The target is an ArsR/SmtB family transcription factor from Brucella pituitosa.

Target sequence: MGPFKRFSKPASPVDHHACTAAELLHVMANDKRIQMLTHLLNKEMTVGALAQAVDLCQSATSQHLAKLNALNLTERRREAQTIYYRVTSKQVRQIIEICSAGALTEPSAH

Starting nanobody, numbered sequentially along the chain: QVQLVESGGGLVQVGGSLRLSCVVSGSMFRYGPIGWYRQAPGKRREMVADIYNPRSAEYAGSVKGRFTISRDNAKKTSYLQMNNVKPEDTGVYYCRLTIAYDYWGQGTQVTVSS

Backbone model:
Amino acid sequence: MGPFKRFSKPASPVDHHACTAAELLHVMANDKRIQMLTHLLNKEMTVGALAQAVDLCQSATSQHLAKLNALNLTERRREAQTIYYRVTSKQVRQIIEICSAGALTEPSAH
Amino acid sequence: QVQLVESGGGLVQVGGSLRLSCVVSGSMFRYGPIGWYRQAPGKRREMVADIYNPRSAEYAGSVKGRFTISRDNAKKTSYLQMNNVKPEDTGVYYCRLTIAYDYWGQGTQVTVSS
Repeated sequence: MGPFKRFSKPASPVDHHACTAAELLHVMANDKRIQMLTHLLNKEMTVGALAQAVDLCQSATSQHLAKLNALNLTERRREAQTIYYRVTSKQVRQIIEICSAGALTEPSAH
Repeated sequence: QVQLVESGGGLVQVGGSLRLSCVVSGSMFRYGPIGWYRQAPGKRREMVADIYNPRSAEYAGSVKGRFTISRDNAKKTSYLQMNNVKPEDTGVYYCRLTIAYDYWGQGTQVTVSS
């Protein structure tokens, strides 16, 4: 690994949402994560509230949320001892919108 | 195209019952909460009930204990069972599905008469 100048886009305060297209699509390829993203695009939620909304136990919800957090798709706000999550990604919203418009089928029982 | 169509509105006597239905087109019904809102003349639209899954429903305080919201993902339908209706329940009832946007139906009129 020799010394080299980075030719990628410069870091900025608004680039904290950057991930590759493949990473974004891969993390979204899960029914429960789509459900979680839909909720978090529309309101702030705690892990407990999100678990209840998507009908998972809290540990499973935290594992899914960790996958989203790893790609910087979630934003966190701390209030006392409580953490609230939300999603503001325009790309996530647009992908869900495209799925809403299409002739896609609902997942089967497989 | 997500489209929502409400039905079941009409005239109901005070203390009576009425069941509203909201049928939703498209493949994304199960991914978002569905809710019922109402608007009386001269007032802003207010939340009545909201549901994501069968075991978690939320209600406005004014309808708790009298109204029941449910959803059937296989039929892409939400129901609002209105029992023991009061004159203040009069208004246009709208269903709302929230996914990428809020999607609204055109509404169904409910009129409570004495």

The structures here are predictions, and every binding outcome is inferred from them without any measurement.

The first design, Gly32Arg in CDR1, is predicted to impair binding. The glycine only grazes target Thr38, and with arginine the nanobody has no reliable placement. There may be too little room against this helix for a long, charged side chain.

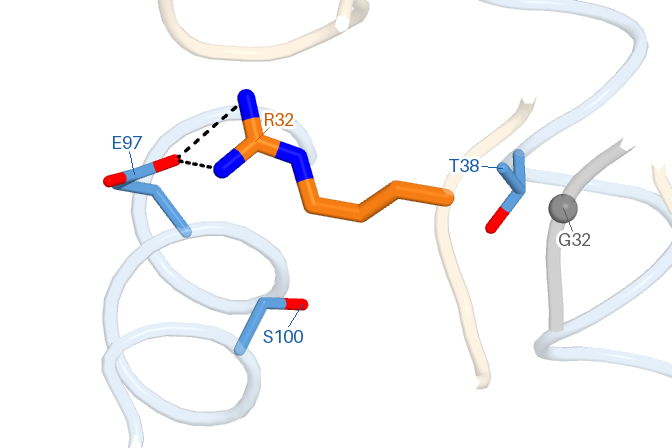
Gly32Arg, with the old residue in gray, the new one in orange and target Thr38, Glu97 and Ser100 in blue. Only one of the repeated predictions is pictured each time, with dashes for its possible hydrogen bonds; the text counts only contacts that most of the models share.

Tyr31His with Thr98Leu scores below the starting nanobody, still the running best. In CDR1, Tyr31 hydrogen-bonds to target Asp31 and rests against target Asp31, Ile34 and Gln35, while Thr98 in CDR3 meets target Asn42. The new pose is uncertain. Histidine may fill the tyrosine's site less well, but either replacement could be responsible.

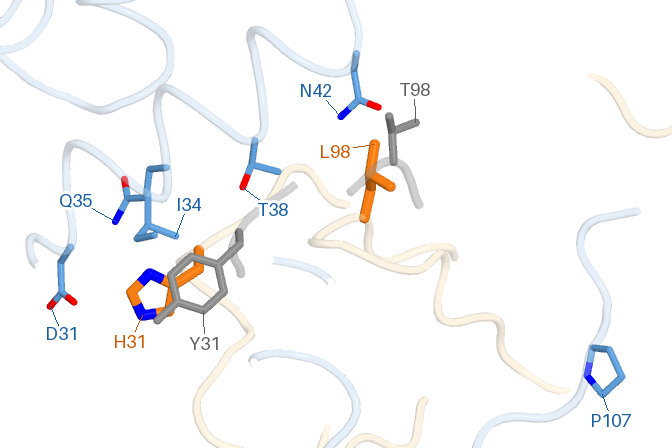
Tyr31His and Thr98Leu near target Asp31, Ile34, Gln35 and Asn42.

Ser56Ala, in CDR2, is predicted to improve binding and becomes the running best. Serine and alanine both just brush target Gln52, so the contacts do not explain the gain. Possibly it helps to shed a hydroxyl that has no partner on the target.

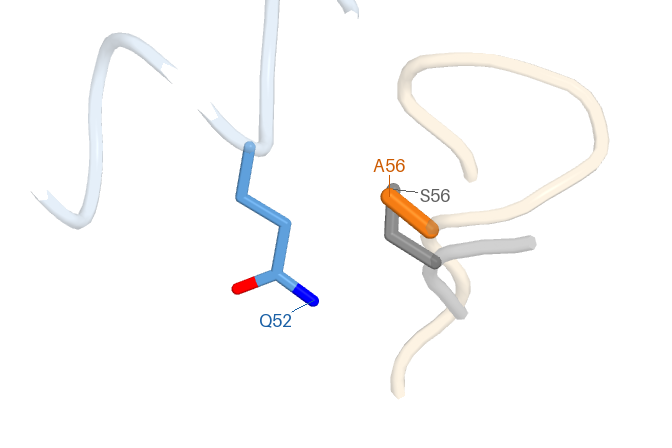
Ser56Ala beside target Gln52.

Together, Met28Ile and Arg55Thr are predicted to diminish binding sharply. Met28 in CDR1 lies against target Cys99 and Ser100, and Arg55 in CDR2 forms a salt bridge with target Asp55. The variant has no dependable pose. Threonine removes the charge and isoleucine branches where methionine is slender and flexible, so both are plausible costs.

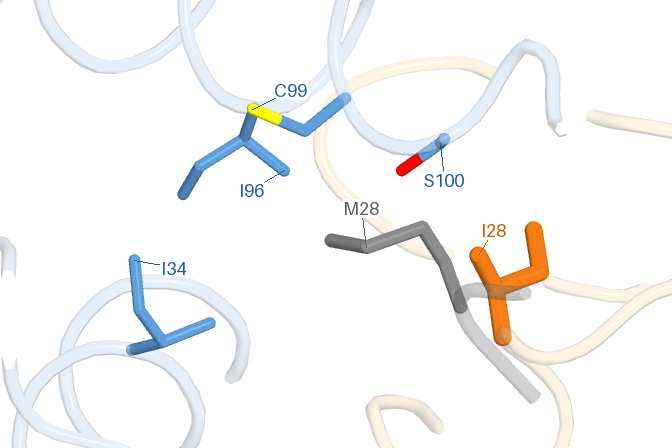
Met28Ile among target Ile34, Ile96, Cys99 and Ser100.

Pairing Met28Ile with Thr98Asp gives a design that scores far below the running best. The complex is too uncertain to show what becomes of the contacts with target Cys99, Ser100 and Asn42. Two large losses now share Met28Ile, which casts suspicion on it without isolating it, and partly burying an aspartate could also be costly.

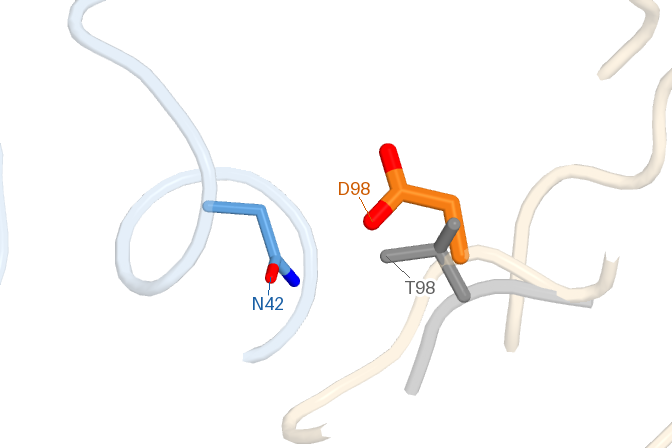
Thr98Asp near target Asn42, with the variant laid onto the earlier design's pose.

Tyr31Leu alone is predicted to impair binding severely. Leucine is hydrophobic, but it has neither a hydroxyl to offer target Asp31 nor a flat ring to lay against target Ile34, and no convincing pose emerges. The site appears to want packing and a hydrogen-bond donor together.

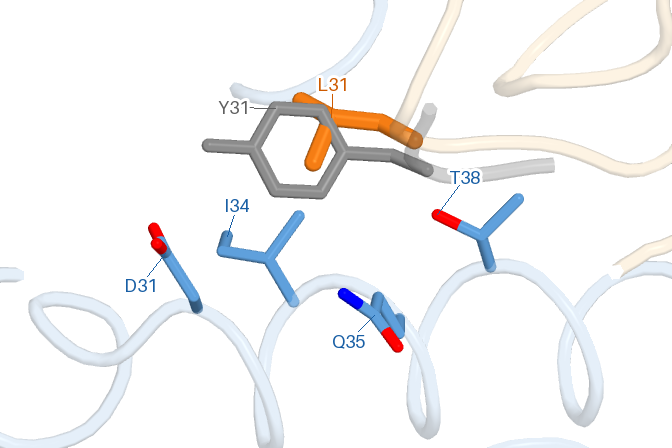
Tyr31Leu with target Asp31, Ile34, Gln35 and Thr38.

Ser27Met in CDR1 and Ile99Leu in CDR3 are jointly predicted to boost binding, and both are carried forward. Binder position 27 only skims target Cys99 before and after. Leu99 keeps the backbone hydrogen bond to target Asn42 but gives up the isoleucine's packing against target Thr38 and Ser100. Elsewhere, binder Val2 gains a backbone-to-backbone hydrogen bond with target Ser100, binder Tyr103 settles against that same serine, and binder Arg30 gains a backbone hydrogen bond to target Gln35. Binder Tyr101 loses its hydrogen bond to target Glu97. The benefit may come from a small reseating of the nanobody, with neither replacement separately creditable.

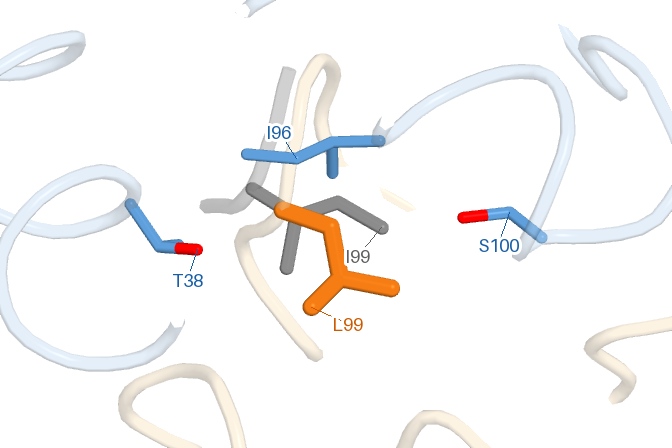
Ile99Leu near target Thr38, Ile96 and Ser100.

With Ala57Ile and Thr98Leu, the design scores far above the running best and takes its place. Position 57 in CDR2 makes no lasting target contact in either form. Leu98 leans on target Asn42 as threonine does, and binder Tyr31 loses a backbone hydrogen bond to target Thr38. These contacts hardly account for so large a gain. Leucine may cover the asparagine more fully, or isoleucine may steady CDR2. The result also suggests that Tyr31His is the liability in the earlier pairing with Thr98Leu.

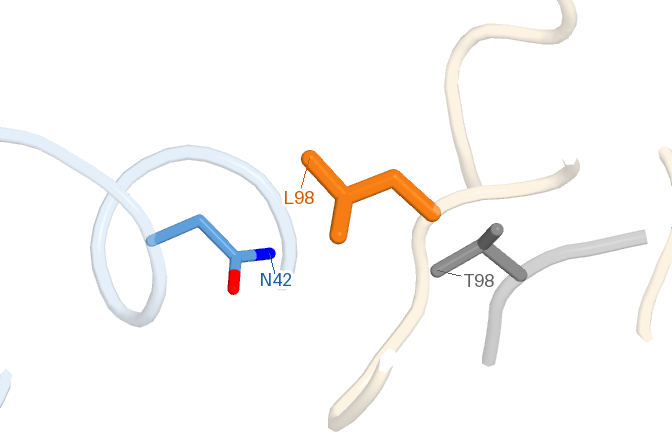
Thr98Leu beside target Asn42.

Tyr31Leu combined with Leu99Phe is predicted to diminish binding greatly. The tyrosine's hydrogen bond to target Asp31 is no longer possible, and without a trustworthy pose the fate of the binder's backbone bond from position 99 to target Asn42 is unknown. Tyr31Leu is damaging alone, so this says little about phenylalanine.

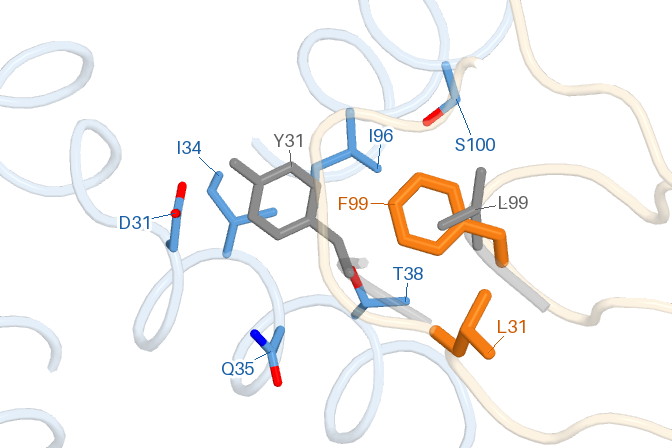
Leu99Phe and Tyr31Leu among target Asp31, Ile34, Thr38, Ile96 and Ser100.

Tyr101Thr, in CDR3, scores about level with the running best and is not kept. In the running best, Tyr101 lies against target Glu97 and again hydrogen-bonds to it, whereas threonine makes no persistent contact. That interaction seems to add little, perhaps because water serves the glutamate equally well.

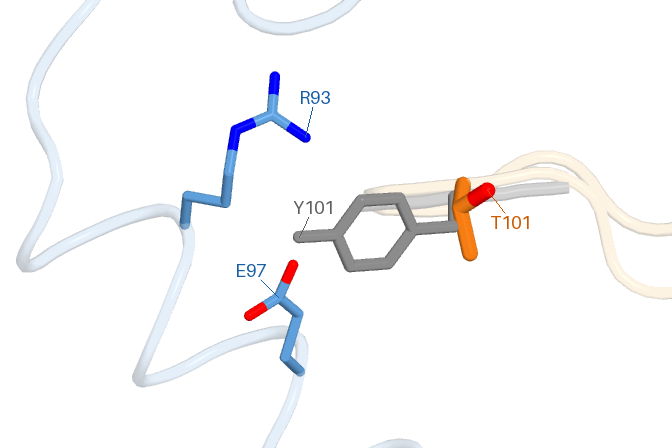
Tyr101Thr with target Arg93 and Glu97.

The design carrying Tyr31Arg and Ala56Leu scores far below the running best. Arginine might seem a natural partner for target Asp31, yet the nanobody cannot be placed with confidence. Charge may be a poor substitute for the ring against target Ile34, and leucine may crowd the spot where binder Ala56 now sits against target Gln52.

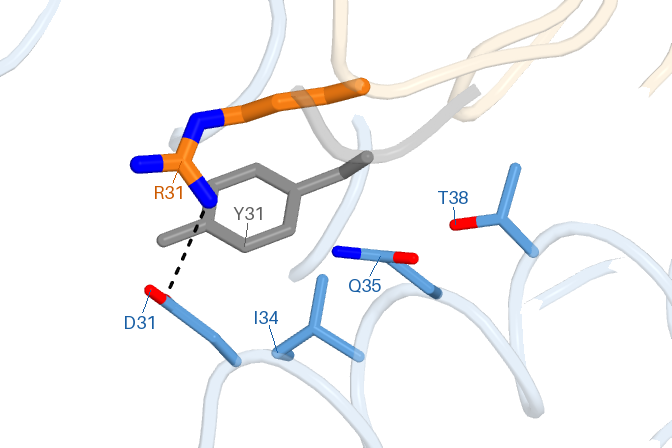
Tyr31Arg near target Asp31, Ile34, Gln35 and Thr38.

Leu98Gly is predicted to impair binding heavily. The packing against target Asn42 disappears, leaving only a glancing touch on target Thr38. Binder Arg30 also loses its backbone hydrogen bond to target Gln35. New packing by binder Met27 on target Cys99 and binder Leu99 on target Thr38 does not compensate. This single replacement shows that the side chain at 98 matters in the predictions, probably by filling space and perhaps by restraining CDR3.

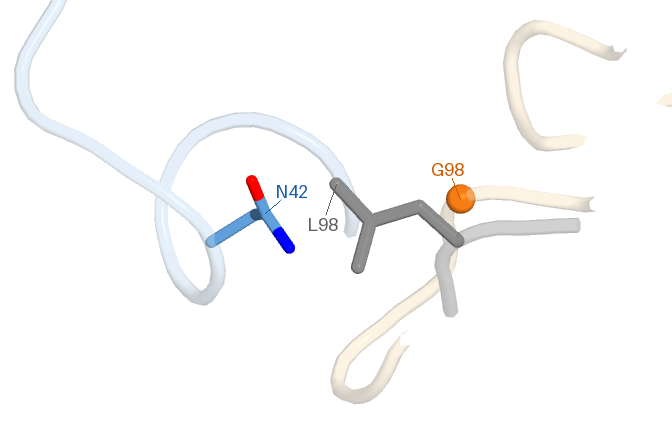
Leu98Gly beside target Asn42.

Tyr52Lys and Asn53Tyr, neighbours in CDR2, together score far below the running best. Binder Tyr52 lies against target His39 and Ala53 and hydrogen-bonds to target Lys43. Binder Asn53 hydrogen-bonds to the backbone of target Gln52 and Ala53 and touches target Asp55. The variant's placement is unresolved. Lysine could repel target Lys43, and tyrosine is probably too long to reproduce the asparagine's bonds at the helix end.

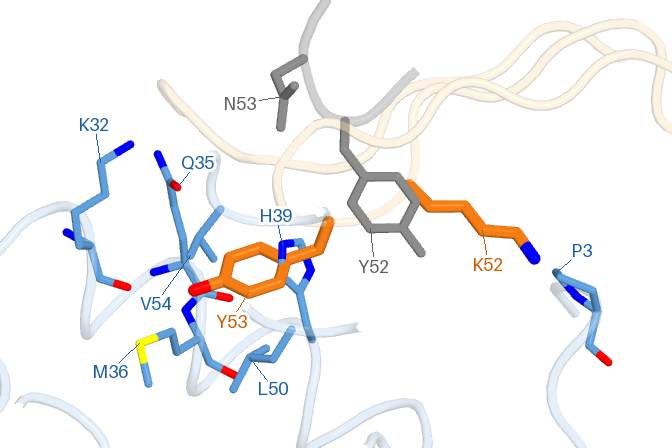
Asn53Tyr and Tyr52Lys laid onto the earlier design's pose, near target Gln35, Met36, His39, Leu50 and Val54.

Gly32Asn with Asn53Phe is predicted to diminish binding steeply. Binder Gly32 lightly touches target Thr38 and His39, where an added side chain may not fit. Phenylalanine cannot make the asparagine's hydrogen bonds to the target backbone. No reliable pose is available, and the two effects cannot be separated.

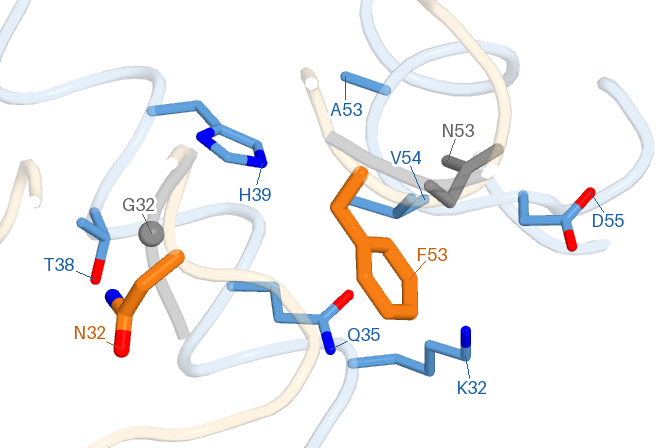
Asn53Phe and Gly32Asn laid onto the earlier design's pose, near target Thr38, His39, Ala53 and Asp55.

In CDR1, Arg30Ser plus Tyr31His scores below the running best. Ser30 retains the backbone hydrogen bond to target Gln35 but loses the salt bridge to target Asp31. His31 still hydrogen-bonds to that aspartate and rests on target Ile34 and Gln35, while binder Met27 gains packing against target Cys99. Keeping a ring and a donor may explain why the loss is milder than in the designs with leucine or arginine at 31. The missing salt bridge is a likely contributor to the drop.

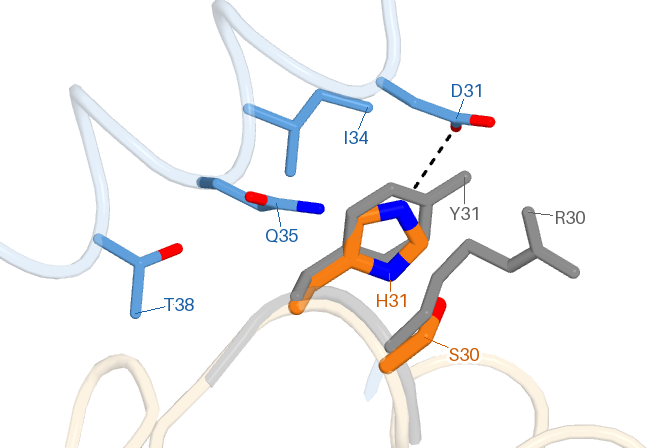
Tyr31His and Arg30Ser with target Asp31, Ile34, Gln35 and Thr38.

Combining Gly32Arg and Leu98Phe is predicted to impair binding greatly. Both add bulk facing one target helix, where the glycine skims target Thr38 and His39 and the leucine meets target Asn42, and the resulting pose is uncertain. Crowding is plausible, but Gly32Arg is already unfavorable alone, so the phenylalanine's share is unclear.

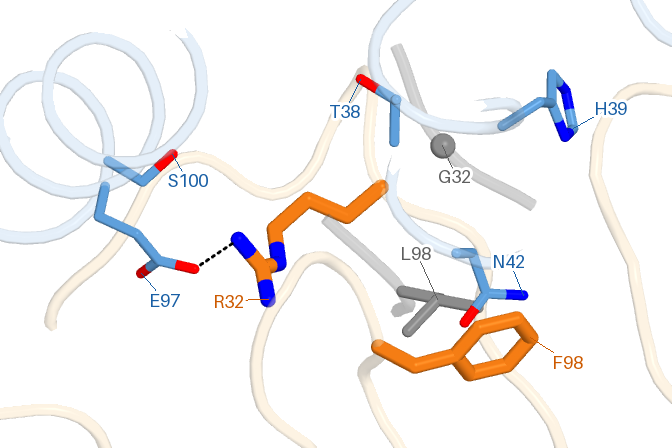
Leu98Phe and Gly32Arg near target Thr38, His39 and Asn42.

Tyr31Glu with Glu58Asn scores far below the running best. Glu58 in CDR2 has no stable target contact, whereas glutamate at 31 removes the ring from target Ile34 and would bring a negative charge next to target Asp31. That makes Tyr31Glu the likelier cause, though there is no dependable pose to inspect.

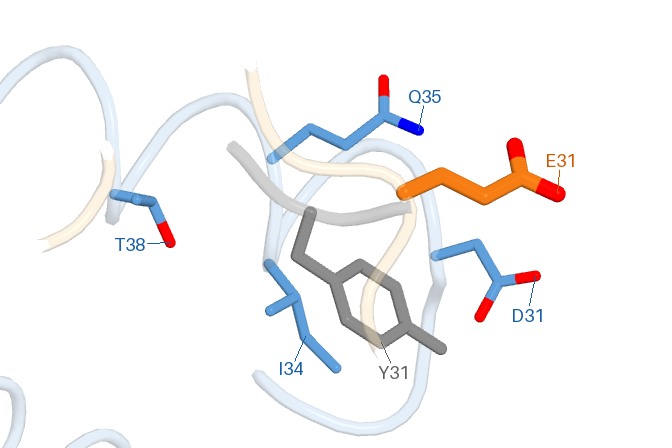
Tyr31Glu laid onto the earlier design's pose, with target Asp31, Ile34, Gln35 and Thr38.

Pro33Phe in CDR1, together with Leu98Val, is predicted to diminish binding. Phenylalanine presses against target His39, which proline hardly reaches, and valine still meets target Asn42. Binder Leu99 gains packing on target Thr38, while binder Tyr103 leaves target Ser100. The shorter valine or the loss of proline's rigidity may outweigh the added contacts.

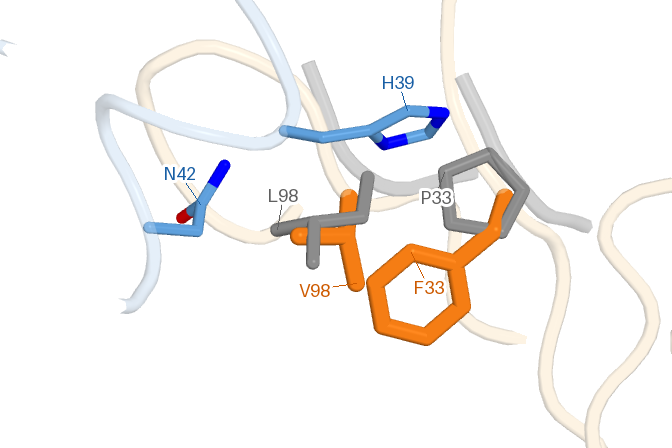
Leu98Val and Pro33Phe beside target His39 and Asn42.

Glu58Leu leaves predicted binding essentially unchanged and is not adopted. Neither side chain engages the target consistently. Binder Arg55 loses its backbone hydrogen bond to target Gln52 at no evident cost.

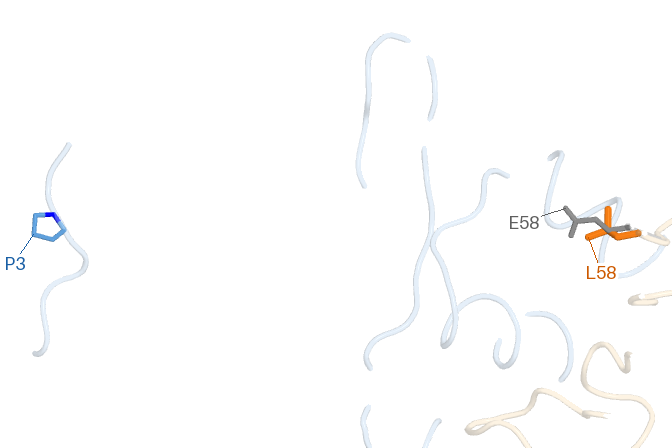
Glu58Leu with target Pro3.

The best design overall carries Ser27Met, Ser56Ala, Ala57Ile, Thr98Leu and Ile99Leu. It scores far above the starting nanobody, and its interface is predicted with confidence.

Final sequence: QVQLVESGGGLVQVGGSLRLSCVVSGMMFRYGPIGWYRQAPGKRREMVADIYNPRAIEYAGSVKGRFTISRDNAKKTSYLQMNNVKPEDTGVYYCRLLLAYDYWGQGTQVTVSS

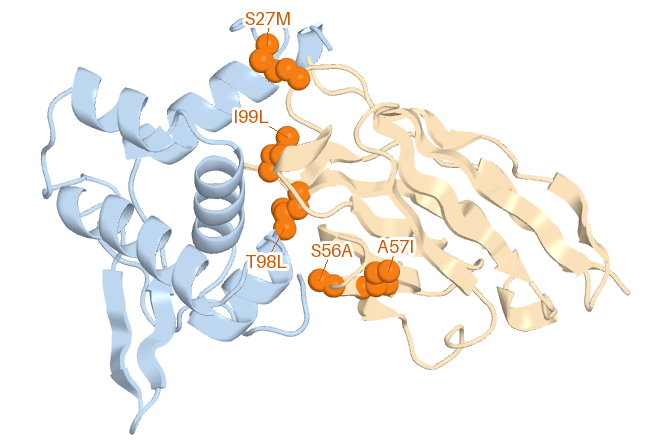
The final complex, with the target in pale blue, the nanobody in pale orange and the side chains that differ from the start as orange spheres.

Against this target, the predictions favor a CDR1 that meets target Asp31 with Tyr31 and probably Arg30, supplying a hydrogen bond, a salt bridge and a ring against target Ile34. Every design that replaces Tyr31 scores lower, least so with histidine. They also favor keeping glycine at binder position 32. On the weaker evidence of paired replacements, they favor a flexible Met28 against target Cys99 and Ser100, an aromatic Tyr52 against target His39 and a compact, polar Asn53 bonding to the target backbone.

In CDR3, the predictions favor leucine at 98, a medium-sized hydrophobic side chain against target Asn42, next to the backbone hydrogen bond from binder position 99. In CDR2, alanine is preferred to serine at 56, beside target Gln52. Binder Met27, Ile57 and Leu99 belong to favorable pairs, though their individual worth is unknown, and binder positions 58 and 101 tolerate the single replacements tried. The changes to avoid are stripping the side chain from binder position 98, adding bulk at 32, putting an aliphatic or charged residue at 31 and, less certainly, placing isoleucine at 28 or a large aromatic at 53.